The target was DNA-directed RNA polymerase subunit Rpo11 from Archaea, in a sequence that may cover only one domain of it. In the archaeal polymerase this small protein pairs with the subunit Rpo3. The binder was a nanobody, a single antibody domain that usually reaches its target through three loops, CDR1 to CDR3. Every structure described here was computed, and the binding effects, however plausible, are predictions that no experiment has tested.

The two chains were as follows, each numbered sequentially from its first residue rather than by an antibody scheme.

Target sequence: MQPYIVEKTDDSVTIAFKDANLTLITPLMDALYKDDNVELVRYIDKHPELEDRRLYVKVKSGSPIEAIEKASDAVSEYYSVKE

Starting nanobody: QVQLVESGGGSVQAGGSLRLSCAASGNASSIAMLGWFRQAPGKEREGVAALNRGDGTTYYADSVKGRFTVSLDNAKNTVYLQMNSLKPEDTALYYCAAVPLPIDENPLSPIYYDYWGQGTQVTVSA

This is the structural model for those sequences.
């Protein structure tokens, strides 16, 4: 699963996943939902045959990328998975 | 947290060359995209060159293609900008920038980059 940035503002980011893996994305979303700095998380799977699946993250402060990185580290620690 | 420190700026006559360096420290292994940006007085910050660390793909503004080369030394966590055939319009404060994810389109847009250096001045005399 290879994440990449599609769109970004000062407080939000949309990332897409090449070869999306829901086994990895679901815990990532759970970690983001638990983060008090994360205002909104949306998973976008509207046209999976035409477009990579996307995750939208909006934060209350600081960088949305840092919020995703924090969540990814938390998932990696629990499952001992390196991406 | 990633820290970026630029060096190698200075004054040079038109037609000359300079090599800028940007040393990354802290969580530098997380960096996926590195970019060079510049800002001249009275102008907006603009992208000059970028490099995808994962696959080595490089990107250049049209105004610098063929004259500037971006490269990376992974062992030193240092990105370089070789600037040849310098022109007075290249005069600017040059910034190094980084972000821990690849960028799909327009990696020369500063909005995508979270980590920024303090900048190094490049001055090109006619």
């Amino acid at each position: 699963m290879q994440p990449y940035i599609v769109e970004k503002t000062d407080d939000s980011v949309t990332i897409a996943f090449k070869d999306a893996n829901l086994t990895l994305i679901t815990p990532l979303m759970d970690a983001l939902y638990k983060d008090d700095n994360v205002e909104l998380v949306r998973y976008i799977d509207k046209h999976p045959e035409l477009e990579d699946r996307r995750l939208y993250v909006k934060v209350k402060s600081g960088s949305p990328i840092e919020a995703i990185e924090k969540a990814s580290d938390a998932v990696s620690e629990y499952y001992s998975v390196k991406e | 947290q990633v820290q970026l420190v630029e060096s190698g700026g200075g004054s040079v006559q038109a037609g000359g060359s300079l090599r800028l360096s940007c040393a990354a420290s802290g969580n530098a292994s997380s960096i996926a995209m590195l970019g060079w940006f510049r800002q001249a007085p009275g102008k907006e910050r603009e992208g000059v060159a970028a490099l995808n660390r994962g696959d080595g793909t490089t990107y250049y503004a049209d105004s610098v293609k063929g004259r500037f080369t971006v490269s990376l030394d992974n062992a030193k966590n240092t990105v370089y900008l070789q600037m040849n055939s310098l022109k007075p319009e290249d005069t600017a404060l040059y910034y190094c920038a980084a972000v821990p994810l690849p960028i799909d389109e327009n990696p020369l847009s500063p909005i995508y980059y979270d980590y920024w250096g303090q900048g190094t001045q490049v001055t090109v005399s006619a």

The site combined a strand and a helix of the target. The strand ran from Pro3 to Thr9 and offered Tyr4, Ile5 and Val6, then the charged pair Glu7 and Lys8. Beside it, a helix presented Ile65 together with the acidic residues Glu66, Glu69 and Asp73. Ile15, Ser63 and Asp10 lay around these.

The starting nanobody bound almost entirely through CDR3. Its Val99 and Pro100 sat against target Ile65, and Pro100 also touched Glu69. Leu101 lay against Pro3 and Ile5. Pro102 and Asp104 each contacted Tyr4 and formed backbone-to-backbone hydrogen bonds with Ile5. Farther along the loop, the backbone of Ile111 bonded to Lys8, Tyr112 covered Ile5, Glu7 and Lys8, and Asp114 formed a salt bridge with Lys8 and a hydrogen bond to Ser63. This design was the first baseline.

### Step 1: S30N + L101F

Ser30, in CDR1, only grazed target Glu69. Leu101, in CDR3, made apolar contact with Pro3 and Ile5. The edits gave position 30 a larger polar side chain and position 101 a bulky aromatic one.

The modelled interface deteriorated sharply, and the baseline stayed as it was. No reliable placement emerged for either new residue, so there were no new contacts to interpret. Phenylalanine may have been too large for the space leucine had filled, but the two edits were not separated.

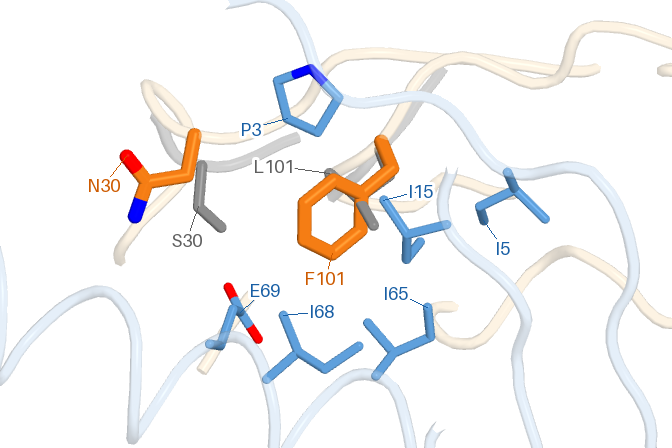
Close-up of S30N + L101F near target residues Pro3, Ile5, Ile65 and Glu69, with the old side chains in gray, the new ones in orange and the target's residues in blue. Dashes in these pictures mark polar contacts in a single prediction; the text follows the consensus of the predictions, so the two can differ.

### Step 2: Y112N

Tyr112 in CDR3 spread its aromatic ring over target Ile5, Glu7 and Lys8. Asparagine was smaller, polar and not aromatic.

The predicted effect was neutral, and the baseline was kept. Asn112 made only light contact with Ile5 and Lys8, but binder Val99 now touched Ile5 and Ile111 reached Asp10. These gains may have offset the lost aromatic surface.

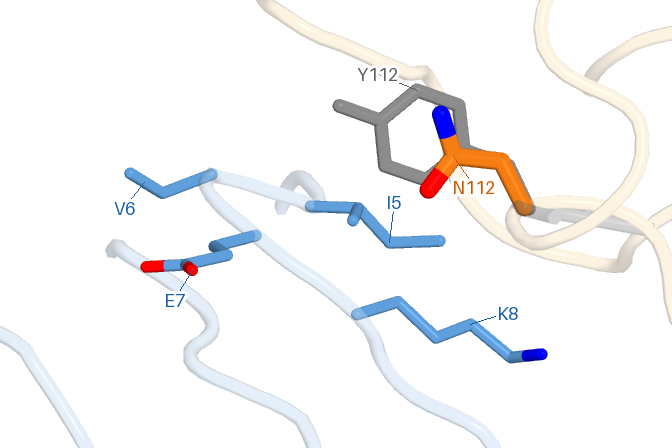
Close-up of Y112N with target residues Ile5, Val6, Glu7 and Lys8.

### Step 3: L101V + Y115T

This step returned to Leu101 and its contacts with target Pro3 and Ile5, shortening the side chain to valine. It also replaced Tyr115, which lightly touched Glu66 and Glu69 on the helix, with the smaller threonine.

The pair ranked far worse than the baseline, which was retained. Neither new residue could be placed with any certainty. Both edits removed side-chain bulk, and that may have left the contact surface underfilled, though their separate shares remained unknown.

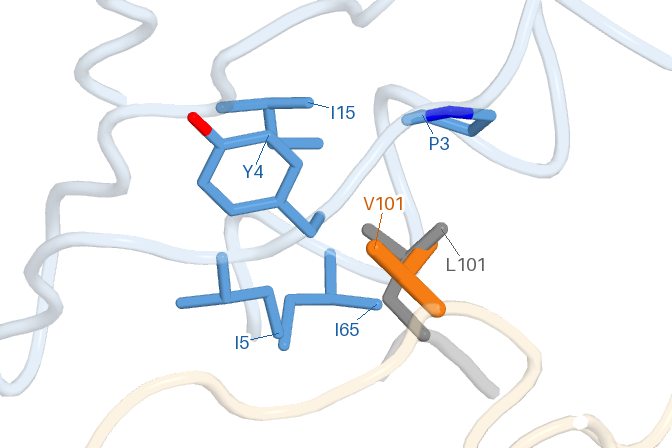
Close-up of L101V with target residues Pro3, Tyr4, Ile5, Ile15 and Ile65.

### Step 4: Y112P

Position 112 was tested again, now with proline in place of the tyrosine that covered target Ile5, Glu7 and Lys8. Proline is compact and restricts the backbone that carries it.

This edit was predicted to weaken binding greatly, and it was not carried forward. The model offered no dependable position for Pro112. Loss of the ring alone was a poor explanation, since asparagine had been tolerated here. Proline's rigidity was the likelier problem.

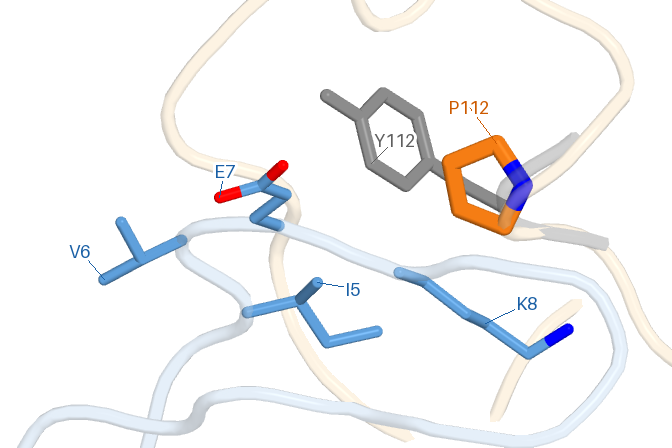
Close-up of Y112P with target residues Ile5, Val6, Glu7 and Lys8.

### Step 5: P102I + I103F

Pro102 touched target Tyr4 and shared a backbone-to-backbone hydrogen bond with Ile5. Its neighbor Ile103 came only lightly into contact with Ile5. The edits placed a branched aliphatic residue at 102 and a larger aromatic one at 103.

The combination was computed to be strongly unfavorable, so the baseline did not change. No trustworthy arrangement of the two residues was obtained. The added bulk at adjacent positions may have disturbed the loop, but nothing here showed which edit mattered more.

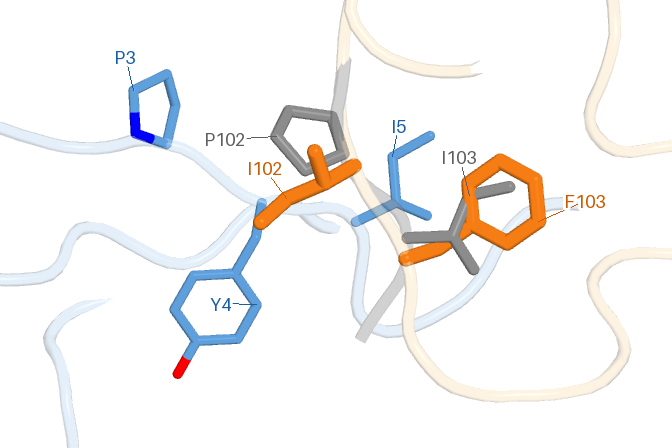
Close-up of P102I + I103F with target residues Pro3, Tyr4 and Ile5.

### Step 6: S30R

Ser30 was edited alone this time. In the baseline it made only slight contact with target Glu69, on the acidic face of the helix. Arginine brought a long side chain with a positive charge.

The modelled interface improved, and S30R was carried forward into a new baseline. Arg30 formed salt bridges with both Glu69 and Asp73. Opposite charges offered a simple likely reason: a CDR1 position that had contributed little now engaged two acidic residues.

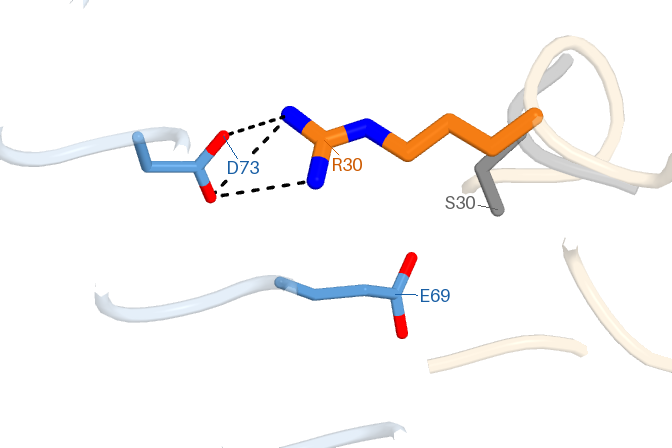
Close-up of S30R with target residues Glu69 and Asp73.

### Step 7: P102V

With Arg30 in place, Pro102 was replaced by valine, another small apolar residue. The proline had contacted target Tyr4 and held a backbone-to-backbone hydrogen bond with Ile5.

The edited design ranked level with the baseline, which was kept. Val102 lost the contact with Tyr4 but preserved the hydrogen bond to Ile5. That retained backbone link may explain why the exchange cost so little in the prediction.

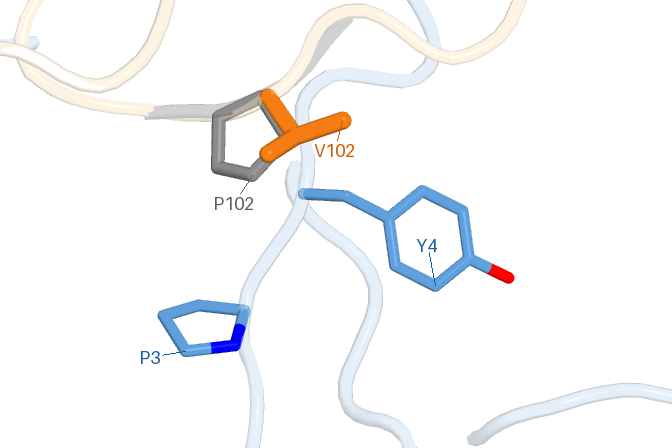
Close-up of P102V with target residues Pro3 and Tyr4.

### Step 8: D104A

Asp104 touched target Tyr4 and, through its backbone, bonded to the backbone of Ile5. Alanine removed the negative charge and most of the side chain.

No clear change in binding was predicted, and the edit was not adopted. Ala104 kept the backbone hydrogen bond, still met Tyr4 and added a contact with Val6, while binder Ile111 reached Asp10. The aspartate's charge therefore seemed dispensable, as its main interactions did not depend on it.

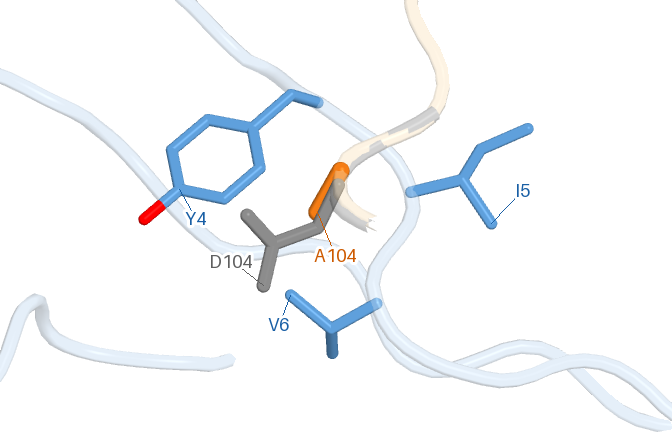
Close-up of D104A with target residues Tyr4, Ile5 and Val6.

### Step 9: L101P

Leu101 still lay against target Pro3 and Ile5. Proline kept some apolar character but shortened the side chain and constrained the loop.

The predicted effect was strongly negative, and leucine remained in the baseline. Pro101 could not be positioned with confidence. As this edit stood alone, the loss belonged to position 101 itself. Reduced apolar reach, added rigidity or both may have been responsible.

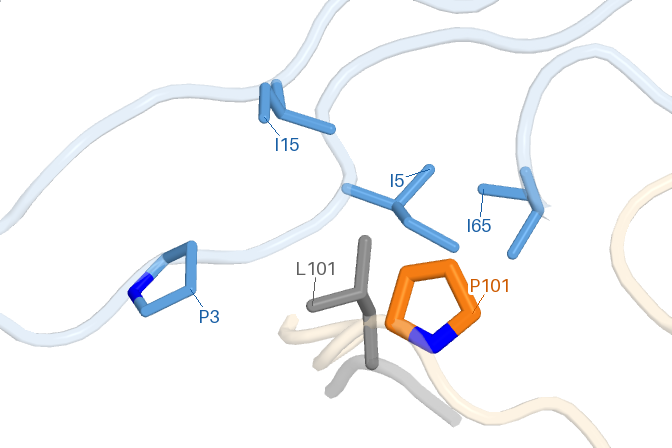
Close-up of L101P, with the variant laid onto the earlier design's pose, near target residues Pro3, Ile5, Ile15 and Ile65.

### Step 10: D104I

Asp104 was edited again, this time to isoleucine, which is larger than alanine and wholly apolar. The baseline residue contacted target Tyr4 and held the backbone bond with Ile5.

The edit was predicted to weaken binding, and Asp104 stayed. Ile104 still touched Tyr4, but the backbone hydrogen bond to Ile5 was gone. Its loss may have contributed, although the contacts alone did not prove that it was decisive.

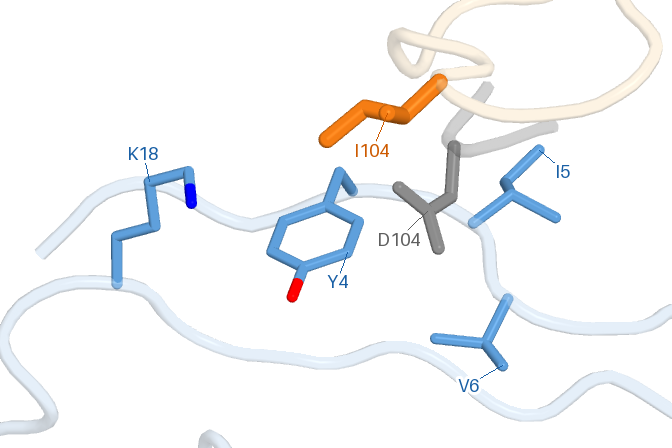
Close-up of D104I with target residues Tyr4, Ile5, Val6 and Lys18.

### Step 11: D114L

Asp114 had two polar partners on the target, a salt bridge with Lys8 and a hydrogen bond to Ser63. Leucine could make neither through its side chain.

The computed effect was close to nil, and the baseline was unchanged. Leu114 settled against Glu66 instead. Contact with the nonpolar part of that glutamate may have compensated for the lost polar interactions, but the model gave no firm account of the balance.

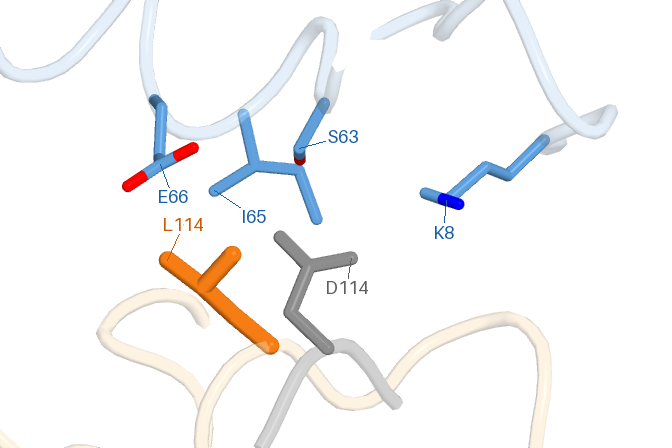
Close-up of D114L with target residues Lys8, Ser63, Ile65 and Glu66.

### Step 12: R30H

Arg30, by now part of the baseline, formed salt bridges with target Glu69 and Asp73. Histidine is shorter and is often uncharged near neutral pH.

The design ranked worse, and arginine was retained. His30 made only a slight contact with Glu69 and none with Asp73. A shorter side chain with a weaker positive charge was probably less suited to this acidic patch.

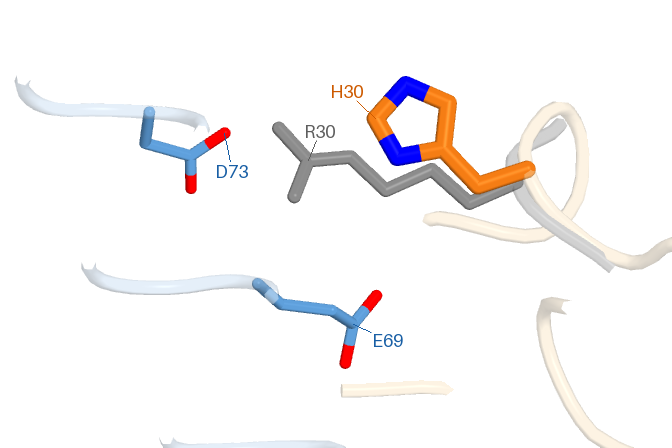
Close-up of R30H with target residues Glu69 and Asp73.

### Step 13: P100N

Pro100 touched target Ile65 and Glu69, but its side chain could not form a hydrogen bond. Asparagine introduced a polar group at that point.

The edit was computed to be favorable, and it joined S30R in the new baseline. Asn100 hydrogen-bonded to Glu69 and kept contact with it. It gave up Ile65, which binder Leu101 now covered. A polar side chain probably suited the charged glutamate better than proline had.

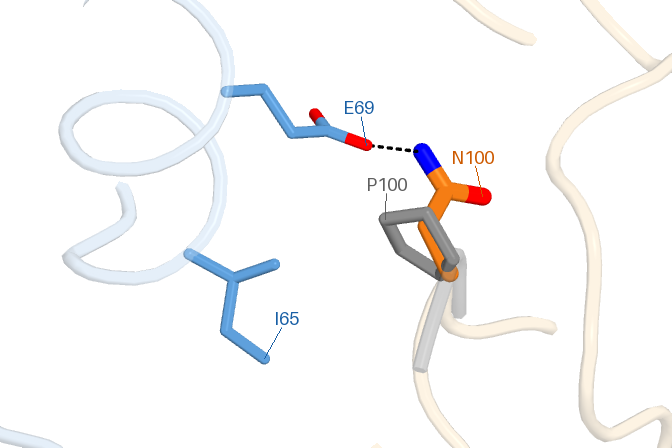
Close-up of P100N with target residues Ile65 and Glu69.

### Step 14: D114N

In the new baseline Asp114 still bridged to target Lys8 and hydrogen-bonded to Ser63. Asparagine kept a similar size but removed the negative charge.

The modelled interface deteriorated, and aspartate was kept. Asn114 bonded to Ser63 and Glu66, but the salt bridge was lost. Elsewhere, Val99 gained Ile65 while Leu101 lost it, and Tyr115 lost a hydrogen bond to Glu66. The missing charge could not be the whole explanation, because D114L had also removed it without a clear penalty. The losses at neighboring residues may have added to the effect.

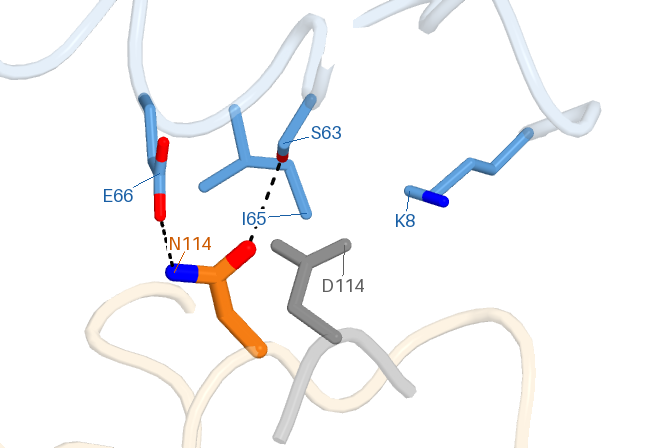
Close-up of D114N with target residues Lys8, Ser63, Ile65 and Glu66.

### Step 15: P102Y

Pro102 again provided contact with target Tyr4 and a backbone link to Ile5. Tyrosine offered a much larger aromatic side chain with a polar end.

Binding was predicted to weaken, so proline remained. Tyr102 kept the backbone hydrogen bond but contacted Gln2 instead of Tyr4. Losing Tyr4 had not mattered clearly with valine, so the size of the new side chain was the more plausible difficulty.

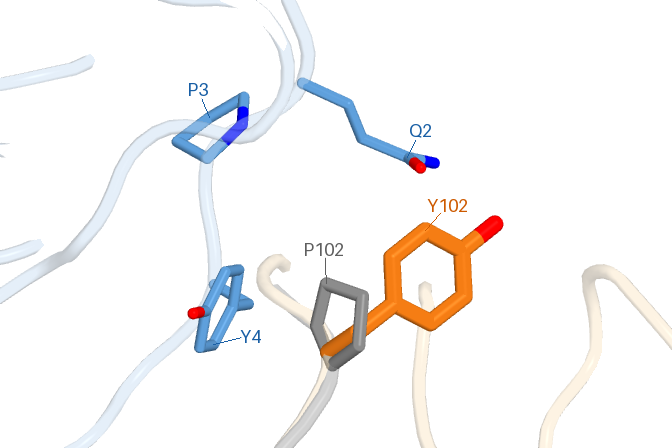
Close-up of P102Y with target residues Gln2, Pro3 and Tyr4.

### Step 16: L101I + P102Y

The same tyrosine was paired with isoleucine at 101. In the baseline, Leu101 touched target Pro3, Ile5 and Ile65, while Pro102 met Tyr4 and bonded to Ile5.

The pair ranked far worse, a larger drop than P102Y had shown alone, and neither edit was kept. Yet Ile101 touched Pro3, Tyr4, Ile5, Ile15 and Ile65, and Tyr102 behaved as before. Adding isoleucine appeared harmful in this setting, but the contacts did not explain why.

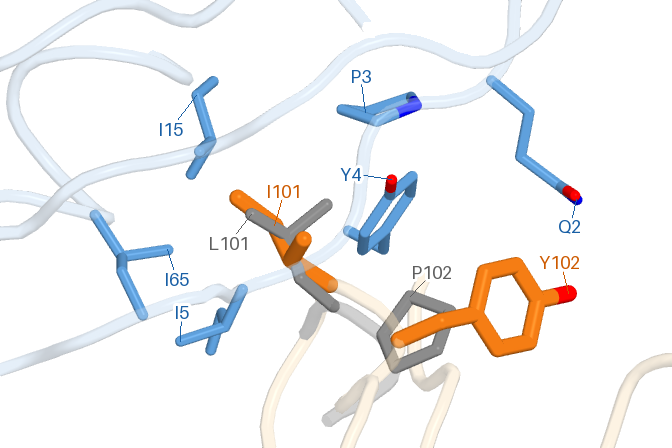
Close-up of L101I + P102Y with target residues Gln2, Pro3, Tyr4, Ile5, Ile15 and Ile65.

### Step 17: N100K + D104Y

Asn100 hydrogen-bonded to target Glu69. Asp104 contacted Tyr4 and held the backbone bond with Ile5. The edits introduced a positive charge at 100 and an aromatic ring at 104.

The predicted effect was positive, and both edits entered the baseline beside S30R. Lys100 formed a salt bridge with Glu69. Tyr104 kept Tyr4 but lost the backbone bond, so that bond was not indispensable. Arg30 also touched Glu69, and Ile103 touched Ile5. Charge pairing at 100 was a likely contributor, but the edits were not tested apart.

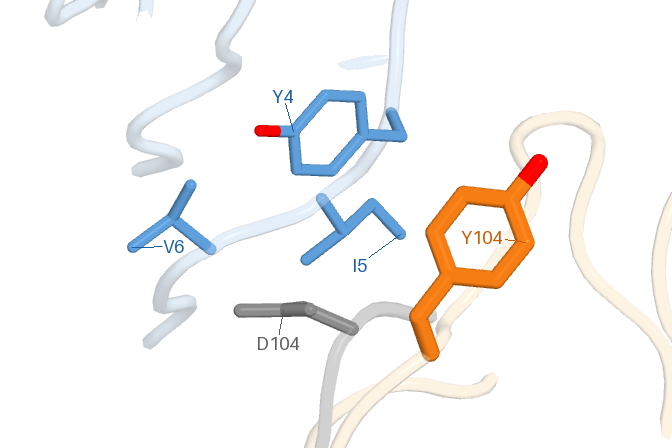
Close-up of D104Y, one of this step's two edits, with target residues Tyr4, Ile5 and Val6.

### Step 18: P102W + Y115D

Pro102 held its usual contacts with target Tyr4 and Ile5. Tyr115 hydrogen-bonded to Glu66 and lay against it. The edits put a large aromatic residue at 102 and a negative charge at 115.

The pair was computed to be highly unfavorable, and the baseline stood. Trp102 retained both of proline's interactions, whereas Asp115 had no stable contact with the target. Binder Asp114 now lay near the like-charged Glu66, and Arg30 lost its packing against Glu69. Extra negative charge near an acidic helix was a plausible cause, though the edits remained unseparated.

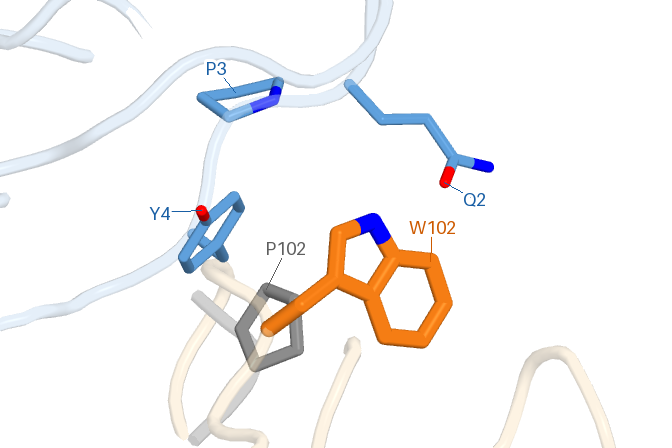
Close-up of P102W with target residues Gln2, Pro3 and Tyr4.

### What this target wants from a binder

The best design overall was the baseline set at step 17, which carried S30R + P100K + D104Y relative to the starting nanobody. It was predicted to bind far better than that start.

Final nanobody: QVQLVESGGGSVQAGGSLRLSCAASGNASRIAMLGWFRQAPGKEREGVAALNRGDGTTYYADSVKGRFTVSLDNAKNTVYLQMNSLKPEDTALYYCAAVKLPIYENPLSPIYYDYWGQGTQVTVSA

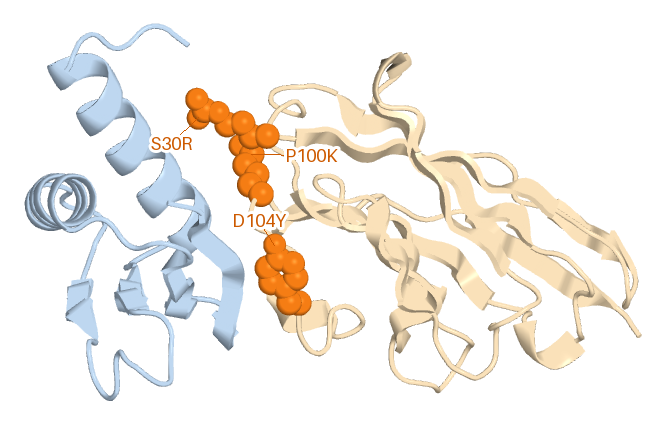
The whole final complex, with the target in pale blue, the binder in pale orange and the side chains that differ from the start shown as orange spheres.

The predictions favored positive charge opposite the target's acidic helix. Arginine at binder position 30 had the clearest support: it ranked better than serine, and histidine ranked worse than arginine. At position 100, asparagine improved on proline, and lysine came with a further gain shared with D104Y. Both positions faced Glu69, and Arg30 also reached Asp73.

Leucine at position 101 was best left alone. It filled an apolar area formed by Pro3, Ile5 and Ile65, and every design that replaced it fared far worse, although only proline was tested there by itself. Position 102 favored a small apolar residue: proline and valine were about equal, tyrosine was worse, and the isoleucine and tryptophan results were clouded by partner edits.

Position 104 was more permissive. Alanine matched aspartate, isoleucine was worse, and tyrosine appeared in the best design without having been tested alone. At position 112, asparagine could stand in for tyrosine, but proline was to be avoided. Aspartate was a sound choice at 114, facing Lys8 and Ser63. Leucine matched it in an earlier baseline and asparagine did worse, so the salt bridge was not clearly essential. Tyrosine at 115 was worth keeping for its contacts with Glu66, though both replacements were tested only in pairs.

For a new binder to this site, the predictions favor positive side chains toward Glu69 and Asp73, a leucine against the apolar patch, and a compact residue beside Tyr4. They advise against proline at 101 or 112, and suggest caution about adding negative charge near Glu66.